# Side-chain changes in a nanobody against a MIP18 family-like domain

The target, a bacterial MIP18 family-like domain-containing protein: MPPARPKKEEIEMTTTLITKEQIMDALKPIQDPELSIGIVDLGLIYDAKFDESTKKIIVEMTLTSPGCPVGPQLMAAVHTKAAGIPGVSDAEVKLVWTPKWDPKIMASEEAKDQLGIF

The starting nanobody: QVQLVESGGGSVQAGGSLRLSCVASGDISIIRVMGWFRQAPGKEREGVAALKVSSGYTYYADSVKGRFTVSLDNAKNTVYLQMNSLKPEDTALYYCAAGRYRLVRELRPDNYAYWGQGTQVTVSA

Predicted starting complex, target first:
Amino acid sequence: MPPARPKKEEIEMTTTLITKEQIMDALKPIQDPELSIGIVDLGLIYDAKFDESTKKIIVEMTLTSPGCPVGPQLMAAVHTKAAGIPGVSDAEVKLVWTPKWDPKIMASEEAKDQLGIF
Amino acid sequence: QVQLVESGGGSVQAGGSLRLSCVASGDISIIRVMGWFRQAPGKEREGVAALKVSSGYTYYADSVKGRFTVSLDNAKNTVYLQMNSLKPEDTALYYCAAGRYRLVRELRPDNYAYWGQGTQVTVSA
Repeated sequence: MPPARPKKEEIEMTTTLITKEQIMDALKPIQDPELSIGIVDLGLIYDAKFDESTKKIIVEMTLTSPGCPVGPQLMAAVHTKAAGIPGVSDAEVKLVWTPKWDPKIMASEEAKDQLGIF
Repeated sequence: QVQLVESGGGSVQAGGSLRLSCVASGDISIIRVMGWFRQAPGKEREGVAALKVSSGYTYYADSVKGRFTVSLDNAKNTVYLQMNSLKPEDTALYYCAAGRYRLVRELRPDNYAYWGQGTQVTVSA
């Protein structure tokens, strides 16, 4: 997949093996157990990237609130899915709070419908 | 598979205006975000403007706020970049990009999976 990208792309003799979209696809099935809504659809994943030199995935994610009781469970699920992608050596899941999670902006239309916000 | 085709580039004097167009085709129902990026010779590609497709929220680089406007015509599957008050430093190859996932930091190129071939904008003093 050598698209016309202006940045990292003009020099590479090999392609990136794991794309951001592949990582997001792998995380898509993970649901918040209290809401039964996918964490990707909720907008809880802020960034996902693959470091070609270490073969490690780094995921930045947030929670619906600082007191979310399922936070550790969600972070472990994200780690397991990311680390399980073929070719990945390990994953690191970073909990971030900035920007503050705002479902009106960050959630998919399907998730907003389930949450009852418009 | 999504294809993006830019048009509307050209040469213009400083202070002038141009409107870039990007027509999306193929499996466009999967697109969640569209963006405009630019790269000048010897510089890194930078985000210019982005738009979340269903909500219409827009994002702009500080260097273009108040001068550039991104918009979407859903009936034509076309995103536009209206560029006013152009400056020589706006000279660059402008790319249209699309992504399947709505991530934070909408002006980062690595959030976008689909790219056009680019259209040249040249602003003379």

The site included the target's helical residues Lys20, Glu21, Met24 and Asp25, the strand residues Tyr46 and Asp47, and a stretch from Lys104 to Lys112. The nanobody's CDR3 covered the first two regions, while its CDR2 met the third. Residues are numbered sequentially along each chain, not by an antibody scheme.

All structures and binding outcomes here were computed, not measured. Each mutant was made from, and compared with, the best design so far, called the reference.

## Mutant 1: Ile104, Pro105 and Trp106

With isoleucine in place of Val104, proline in place of Arg105 and tryptophan in place of Glu106, predicted affinity went down. Ile104 still lay against target Tyr46 and Pro99, but proline gave up the salt bridge to target Glu60, and the tryptophan only grazed target Ile105. The pose also shifted, obscuring which change was responsible. The reference stood.

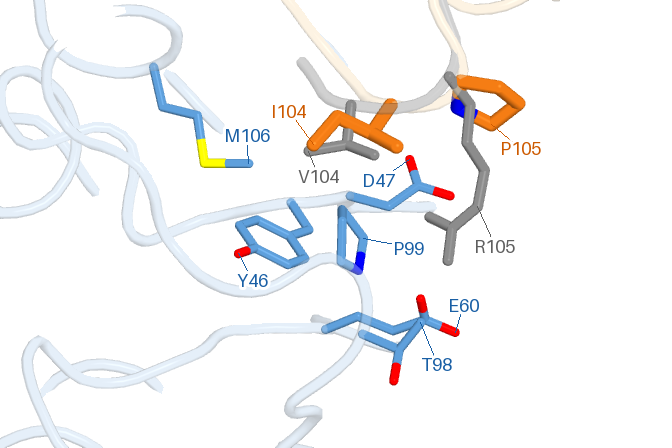
Isoleucine in place of Val104 and proline in place of Arg105 near target Tyr46, Glu60 and Pro99, with old side chains gray, new ones orange and target residues blue. The close-ups each come from a single predicted structure, whose polar contacts are dashed; only those that persist from model to model count as bonds in the text.

## Mutant 2: Lys108 and Trp110

In the presence of lysine in place of Arg108 and tryptophan in place of Asp110, modelled binding appeared greatly diminished. Arg108 had formed a salt bridge with target Asp47, and Asp110 another with target Lys20. The mutant could not be placed reliably, so disruption of this charge pairing was only a plausible explanation. Neither change was kept.

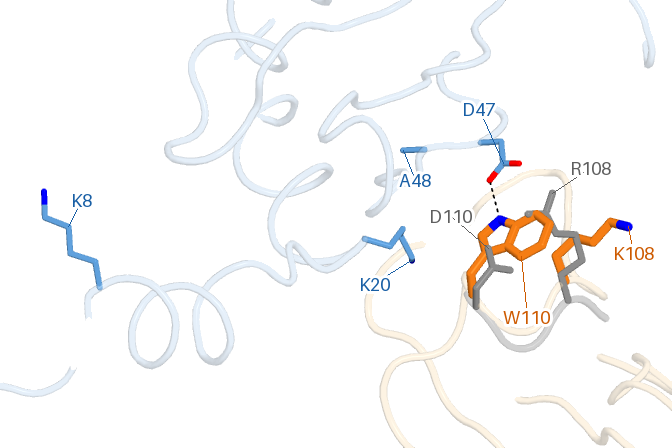
Lysine in place of Arg108 and tryptophan in place of Asp110, near target Lys20 and Asp47.

## Mutant 3: Glu109

One change was made, glutamate in place of Pro109, and the predicted outcome was essentially no change. Neither residue held a lasting contact with the target, so the added charge apparently had no partner. Proline stayed.

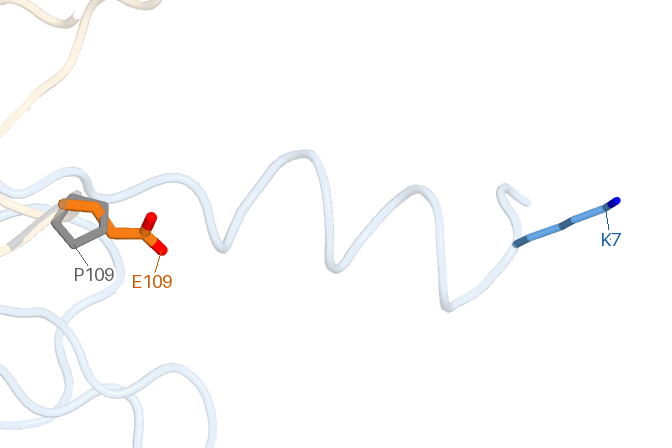
Glutamate in place of Pro109, with target Lys7.

## Mutant 4: Arg101 and Phe110

When the binder carried arginine in place of Tyr101 and phenylalanine in place of Asp110, its predicted affinity fell sharply. Tyr101 had rested against target Glu21, Met24, Asp25 and Val40 and hydrogen-bonded to Asp25, using both its ring and its polar character. Arginine lacks that ring, and phenylalanine cannot pair with target Lys20. Either loss might have mattered, but no dependable pose emerged, and both changes were dropped.

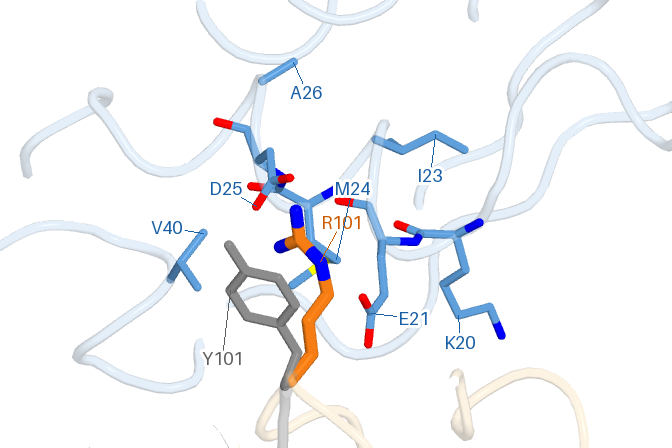
Arginine in place of Tyr101, laid onto the reference pose beside target Glu21, Met24, Asp25 and Val40.

## Mutant 5: Glu102 and Tyr111

Predicted affinity for the mutant with glutamate in place of Arg102 and tyrosine in place of Asn111 went down steeply. Arg102 had only brushed target Met106, Ala107 and Ser108, whereas Asn111 had hydrogen-bonded to target Lys20. Reversed charge or added bulk could have been responsible, but the mutant's placement was too uncertain to tell. The reference stood.

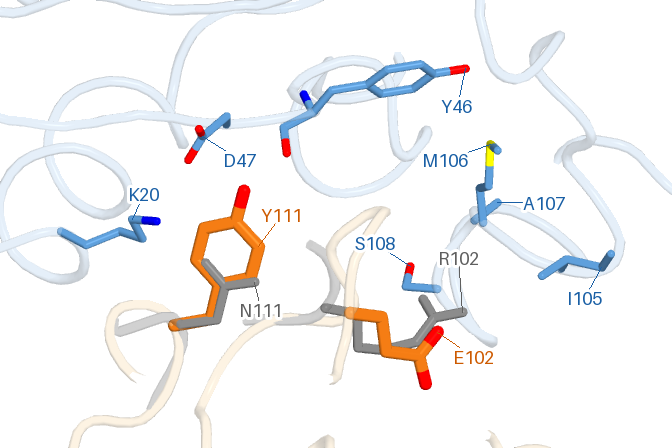
Glutamate in place of Arg102 and tyrosine in place of Asn111, laid onto the reference pose near target Lys20 and Met106.

## Mutant 6: Ile52, Thr53 and Leu102

With isoleucine in place of Lys52, threonine in place of Val53 and leucine in place of Arg102, modelled binding appeared enhanced. Position 52 traded a hydrogen bond to the backbone of target Ile105 for a light touch on that residue. Leu102 skimmed target Ile45 and Met106 to Ser108, and position 53 stayed out of contact. Uncharged side chains may have suited this largely nonpolar patch, though no change was tested alone. This mutant became the reference.

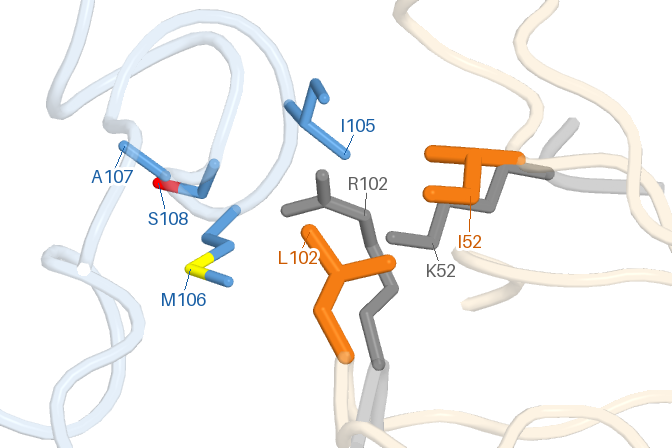
Isoleucine in place of Lys52 and leucine in place of Arg102, near target Ile105 to Ser108.

## Mutant 7: Lys102 and Ser111

The binder received lysine in place of Leu102 and serine in place of Asn111, and the predicted outcome was a decline. Lysine gained a hydrogen bond to the backbone of target Ala107, and serine preserved the one to target Lys20. These contacts did not explain the decline, although restoring charge beside target Met106 may have been costly. Both changes were discarded.

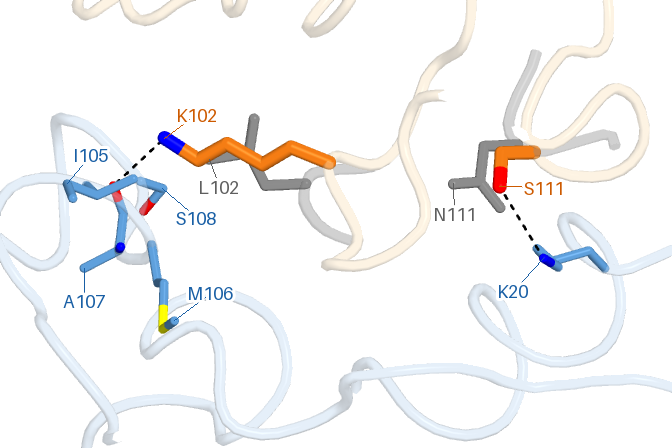
Lysine in place of Leu102 and serine in place of Asn111, near target Lys20, Met106 and Ala107.

## Mutant 8: Lys113

When the binder carried lysine in place of Ala113, its predicted affinity held about steady. Lysine kept alanine's contact with target Glu21 and added a salt bridge. Such pairs often repay little more than the cost of displacing water, which may have applied here. Alanine was retained.

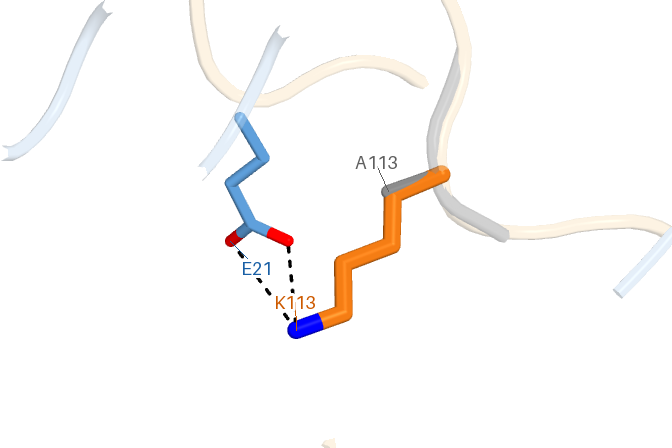
Lysine in place of Ala113, beside target Glu21.

## Mutant 9: Val55, Asn100 and Glu110

With valine in place of Ser55, asparagine in place of Arg100 and glutamate in place of Asp110, predicted affinity dropped far. Ser55 had been peripheral, near target Lys104 and Lys112, but Arg100 had formed salt bridges with target Glu21 and Asp25. Asparagine removed that charge, while glutamate lengthened the partner of target Lys20. No trustworthy pose was available to clarify their effects, and the reference stood.

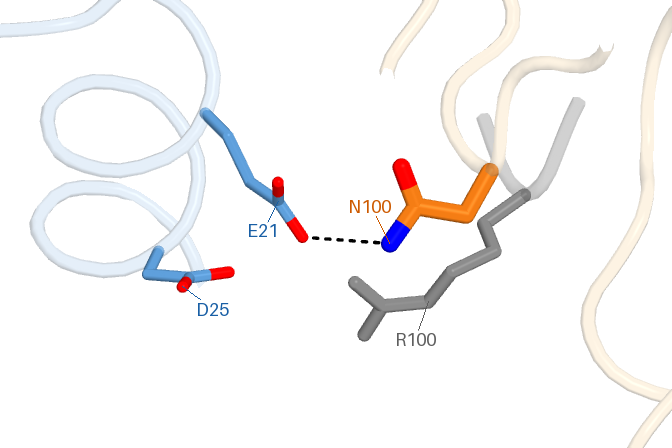
Asparagine in place of Arg100, near target Glu21 and Asp25.

## Mutant 10: Asp55, Phe102 and Ser110

In the presence of aspartate in place of Ser55, phenylalanine in place of Leu102 and serine in place of Asp110, modelled binding appeared much weaker. Asp55 gained a salt bridge to target Lys112, and Phe102 settled against target Met106. Ser110, however, offered target Lys20 only a hydrogen bond. Losing that salt bridge may have outweighed the gains, and none of the changes was kept.

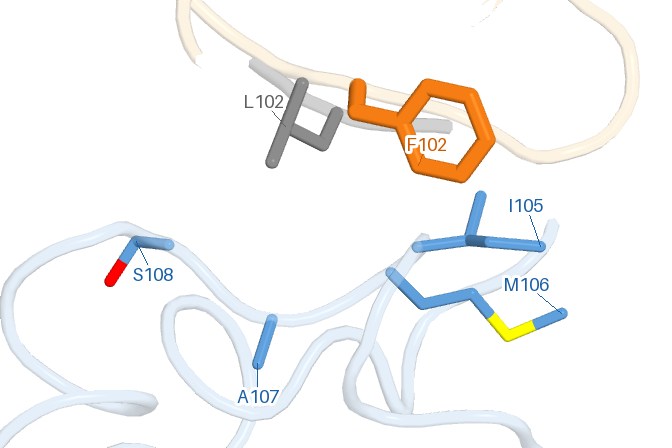
Phenylalanine in place of Leu102, near target Ile105 to Ser108.

## Mutant 11: Pro57 and Val103

The next changes were proline in place of Tyr57 and valine in place of Leu103, and the predicted outcome was a decline. Proline still met target Ile105. Leucine had spanned target Lys20, Met24 and Ile45, but the shorter valine reached only Met24, and the binder's Asp110 lost its salt bridge to Lys20. Leucine's reach therefore seemed useful, though proline could have contributed. The reference stood.

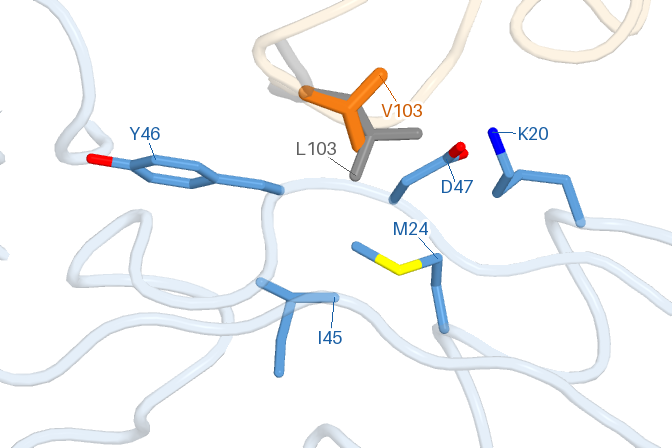
Valine in place of Leu103, near target Lys20, Met24 and Ile45.

## Mutant 12: Ile33 and Ile104

When the binder carried isoleucine in place of both Val33 and Val104, its predicted affinity rose. Position 33 had no sustained target contact. Like the valine in this reference, Ile104 lay against target Tyr46 and Pro99 and shared a backbone hydrogen bond with Tyr46. An extra carbon may have improved the fit there or within the binder. Both changes were carried forward.

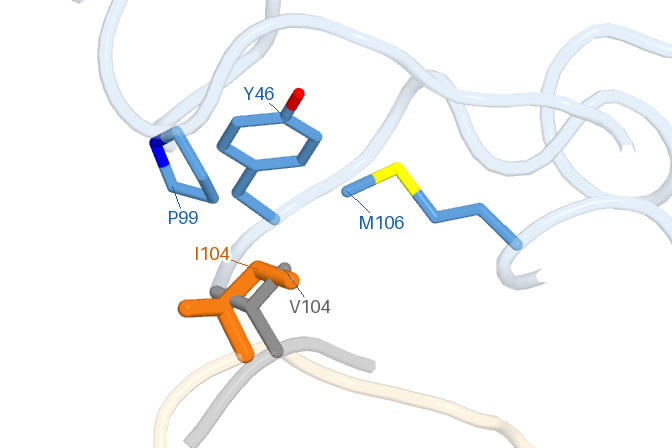
Isoleucine in place of Val104, beside target Tyr46 and Pro99.

## Mutant 13: Leu59 and Glu111

Predicted affinity went down sharply with leucine in place of Tyr59 and glutamate in place of Asn111. Position 59 lost a faint contact with target Ile105. Glu111 touched target Lys20 without asparagine's hydrogen bond and brought negative charge near target Asp47. Repulsion may have disturbed the loop, since the binder's Ile104 lost its backbone bond to target Tyr46. Neither change was kept.

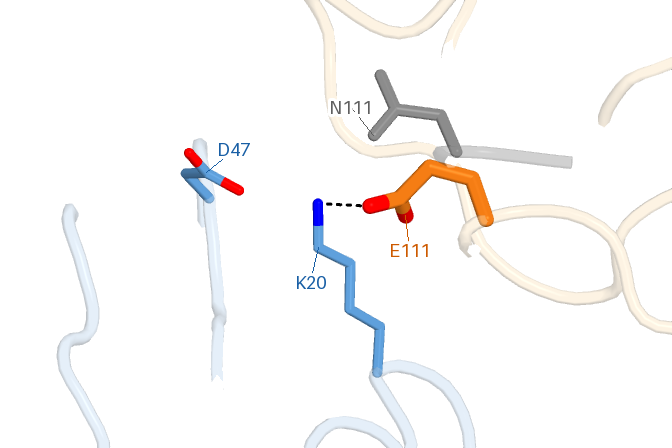
Glutamate in place of Asn111, near target Lys20 and Asp47.

## Mutant 14: Thr30 and Phe34

With threonine in place of Ile30 and phenylalanine in place of Met34, modelled binding appeared enhanced. Neither CDR1 position engaged the target steadily, before or after. The binder's Ser54, however, gained hydrogen bonds to target Lys112 and the backbone of Ala107, suggesting an indirect effect on loop positioning. This mutant became the reference.

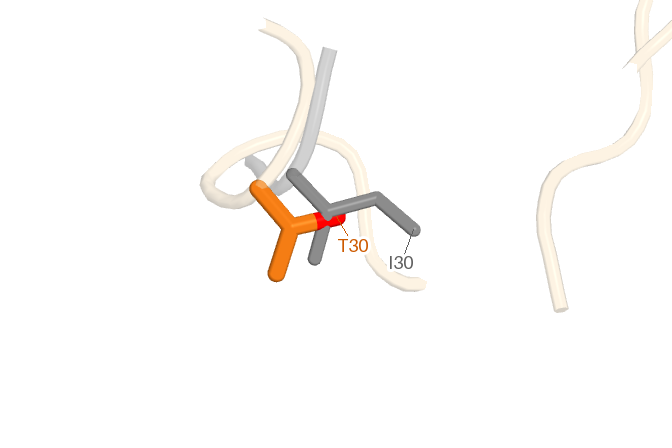
Threonine in place of Ile30, with no target residue close enough to draw.

## Mutant 15: Pro105

A single change was made, proline in place of Arg105, and the predicted outcome was an improvement. Salt bridges to target Asp47 and Glu60 disappeared with nothing replacing them, so contacts did not explain the gain. Proline may instead have stiffened CDR3 in a suitable shape, and it was kept. With Ile104 and Pro105 both accepted, Trp106 became the likelier cause of the first mutant's decline, although the surrounding sequence had differed.

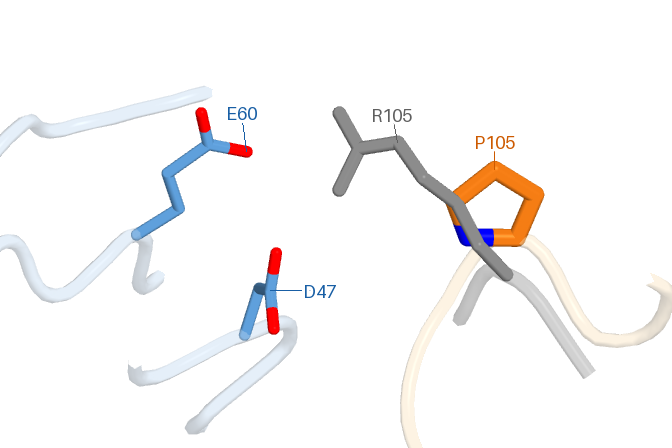
Proline in place of Arg105, near target Asp47 and Glu60.

## Mutant 16: Leu52 and Lys100

When the binder carried leucine in place of Ile52 and lysine in place of Arg100, its predicted affinity held roughly steady. Leu52 met target Ile105 more fully, while Lys100 touched target Glu21 without arginine's salt bridge. The binder's Tyr114 gained a hydrogen bond to Glu21, but its Ser54 lost those to target Ala107 and Lys112. Gains and losses may have cancelled, and the reference stood.

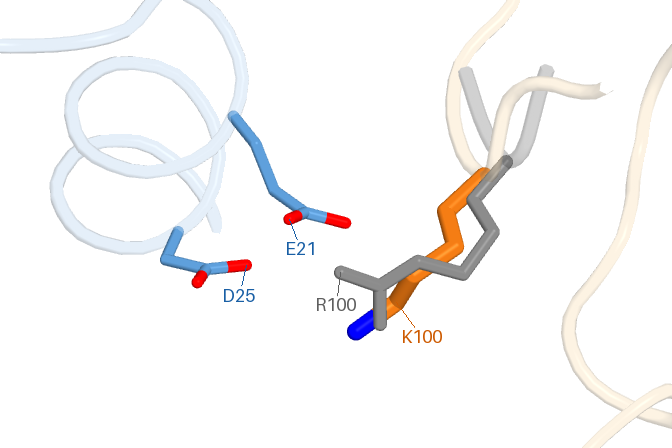
Lysine in place of Arg100, near target Glu21 and Asp25.

## What the target wants from a binder

Mutant 15 was best overall, with a confidently modelled interface and far better predicted binding than the start. It carried Thr30, Ile33, Phe34, Ile52, Thr53, Leu102, Ile104 and Pro105.

Its sequence: QVQLVESGGGSVQAGGSLRLSCVASGDISTIRIFGWFRQAPGKEREGVAALITSSGYTYYADSVKGRFTVSLDNAKNTVYLQMNSLKPEDTALYYCAAGRYLLIPELRPDNYAYWGQGTQVTVSA

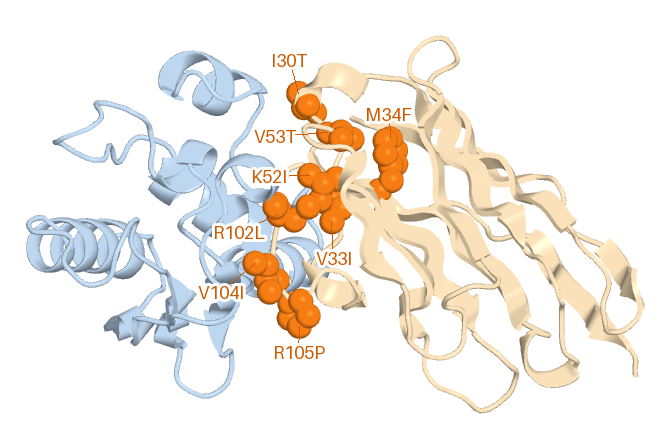
The final complex, with the target pale blue, the binder pale orange and side chains that differ from the start as orange spheres.

The predictions favored a nonpolar CDR3 center: Tyr101 against target Met24 and Val40 while bonding to Asp25, Leu102 against Met106, Leu103 reaching Lys20 and Met24, and Ile104 against Tyr46 and Pro99. Proline was preferred at binder position 105, the only gain traced to one change. The binder's Arg32, Ser54 and Tyr57 held the target's stretch from Ile105 to Lys112.

Around this center, the predictions favored complementary polar groups: binder Asp110 and Asn111 for target Lys20, Arg108 for Asp47, and a positive residue at 100 near Glu21. Every mutant that replaced Asp110 or Asn111 fared worse, though always alongside other changes. With the same caveat, the predictions argued against charge at binder position 102, a shorter side chain at 103 and losing the ring at 101. Adding a salt bridge did not by itself improve predicted binding.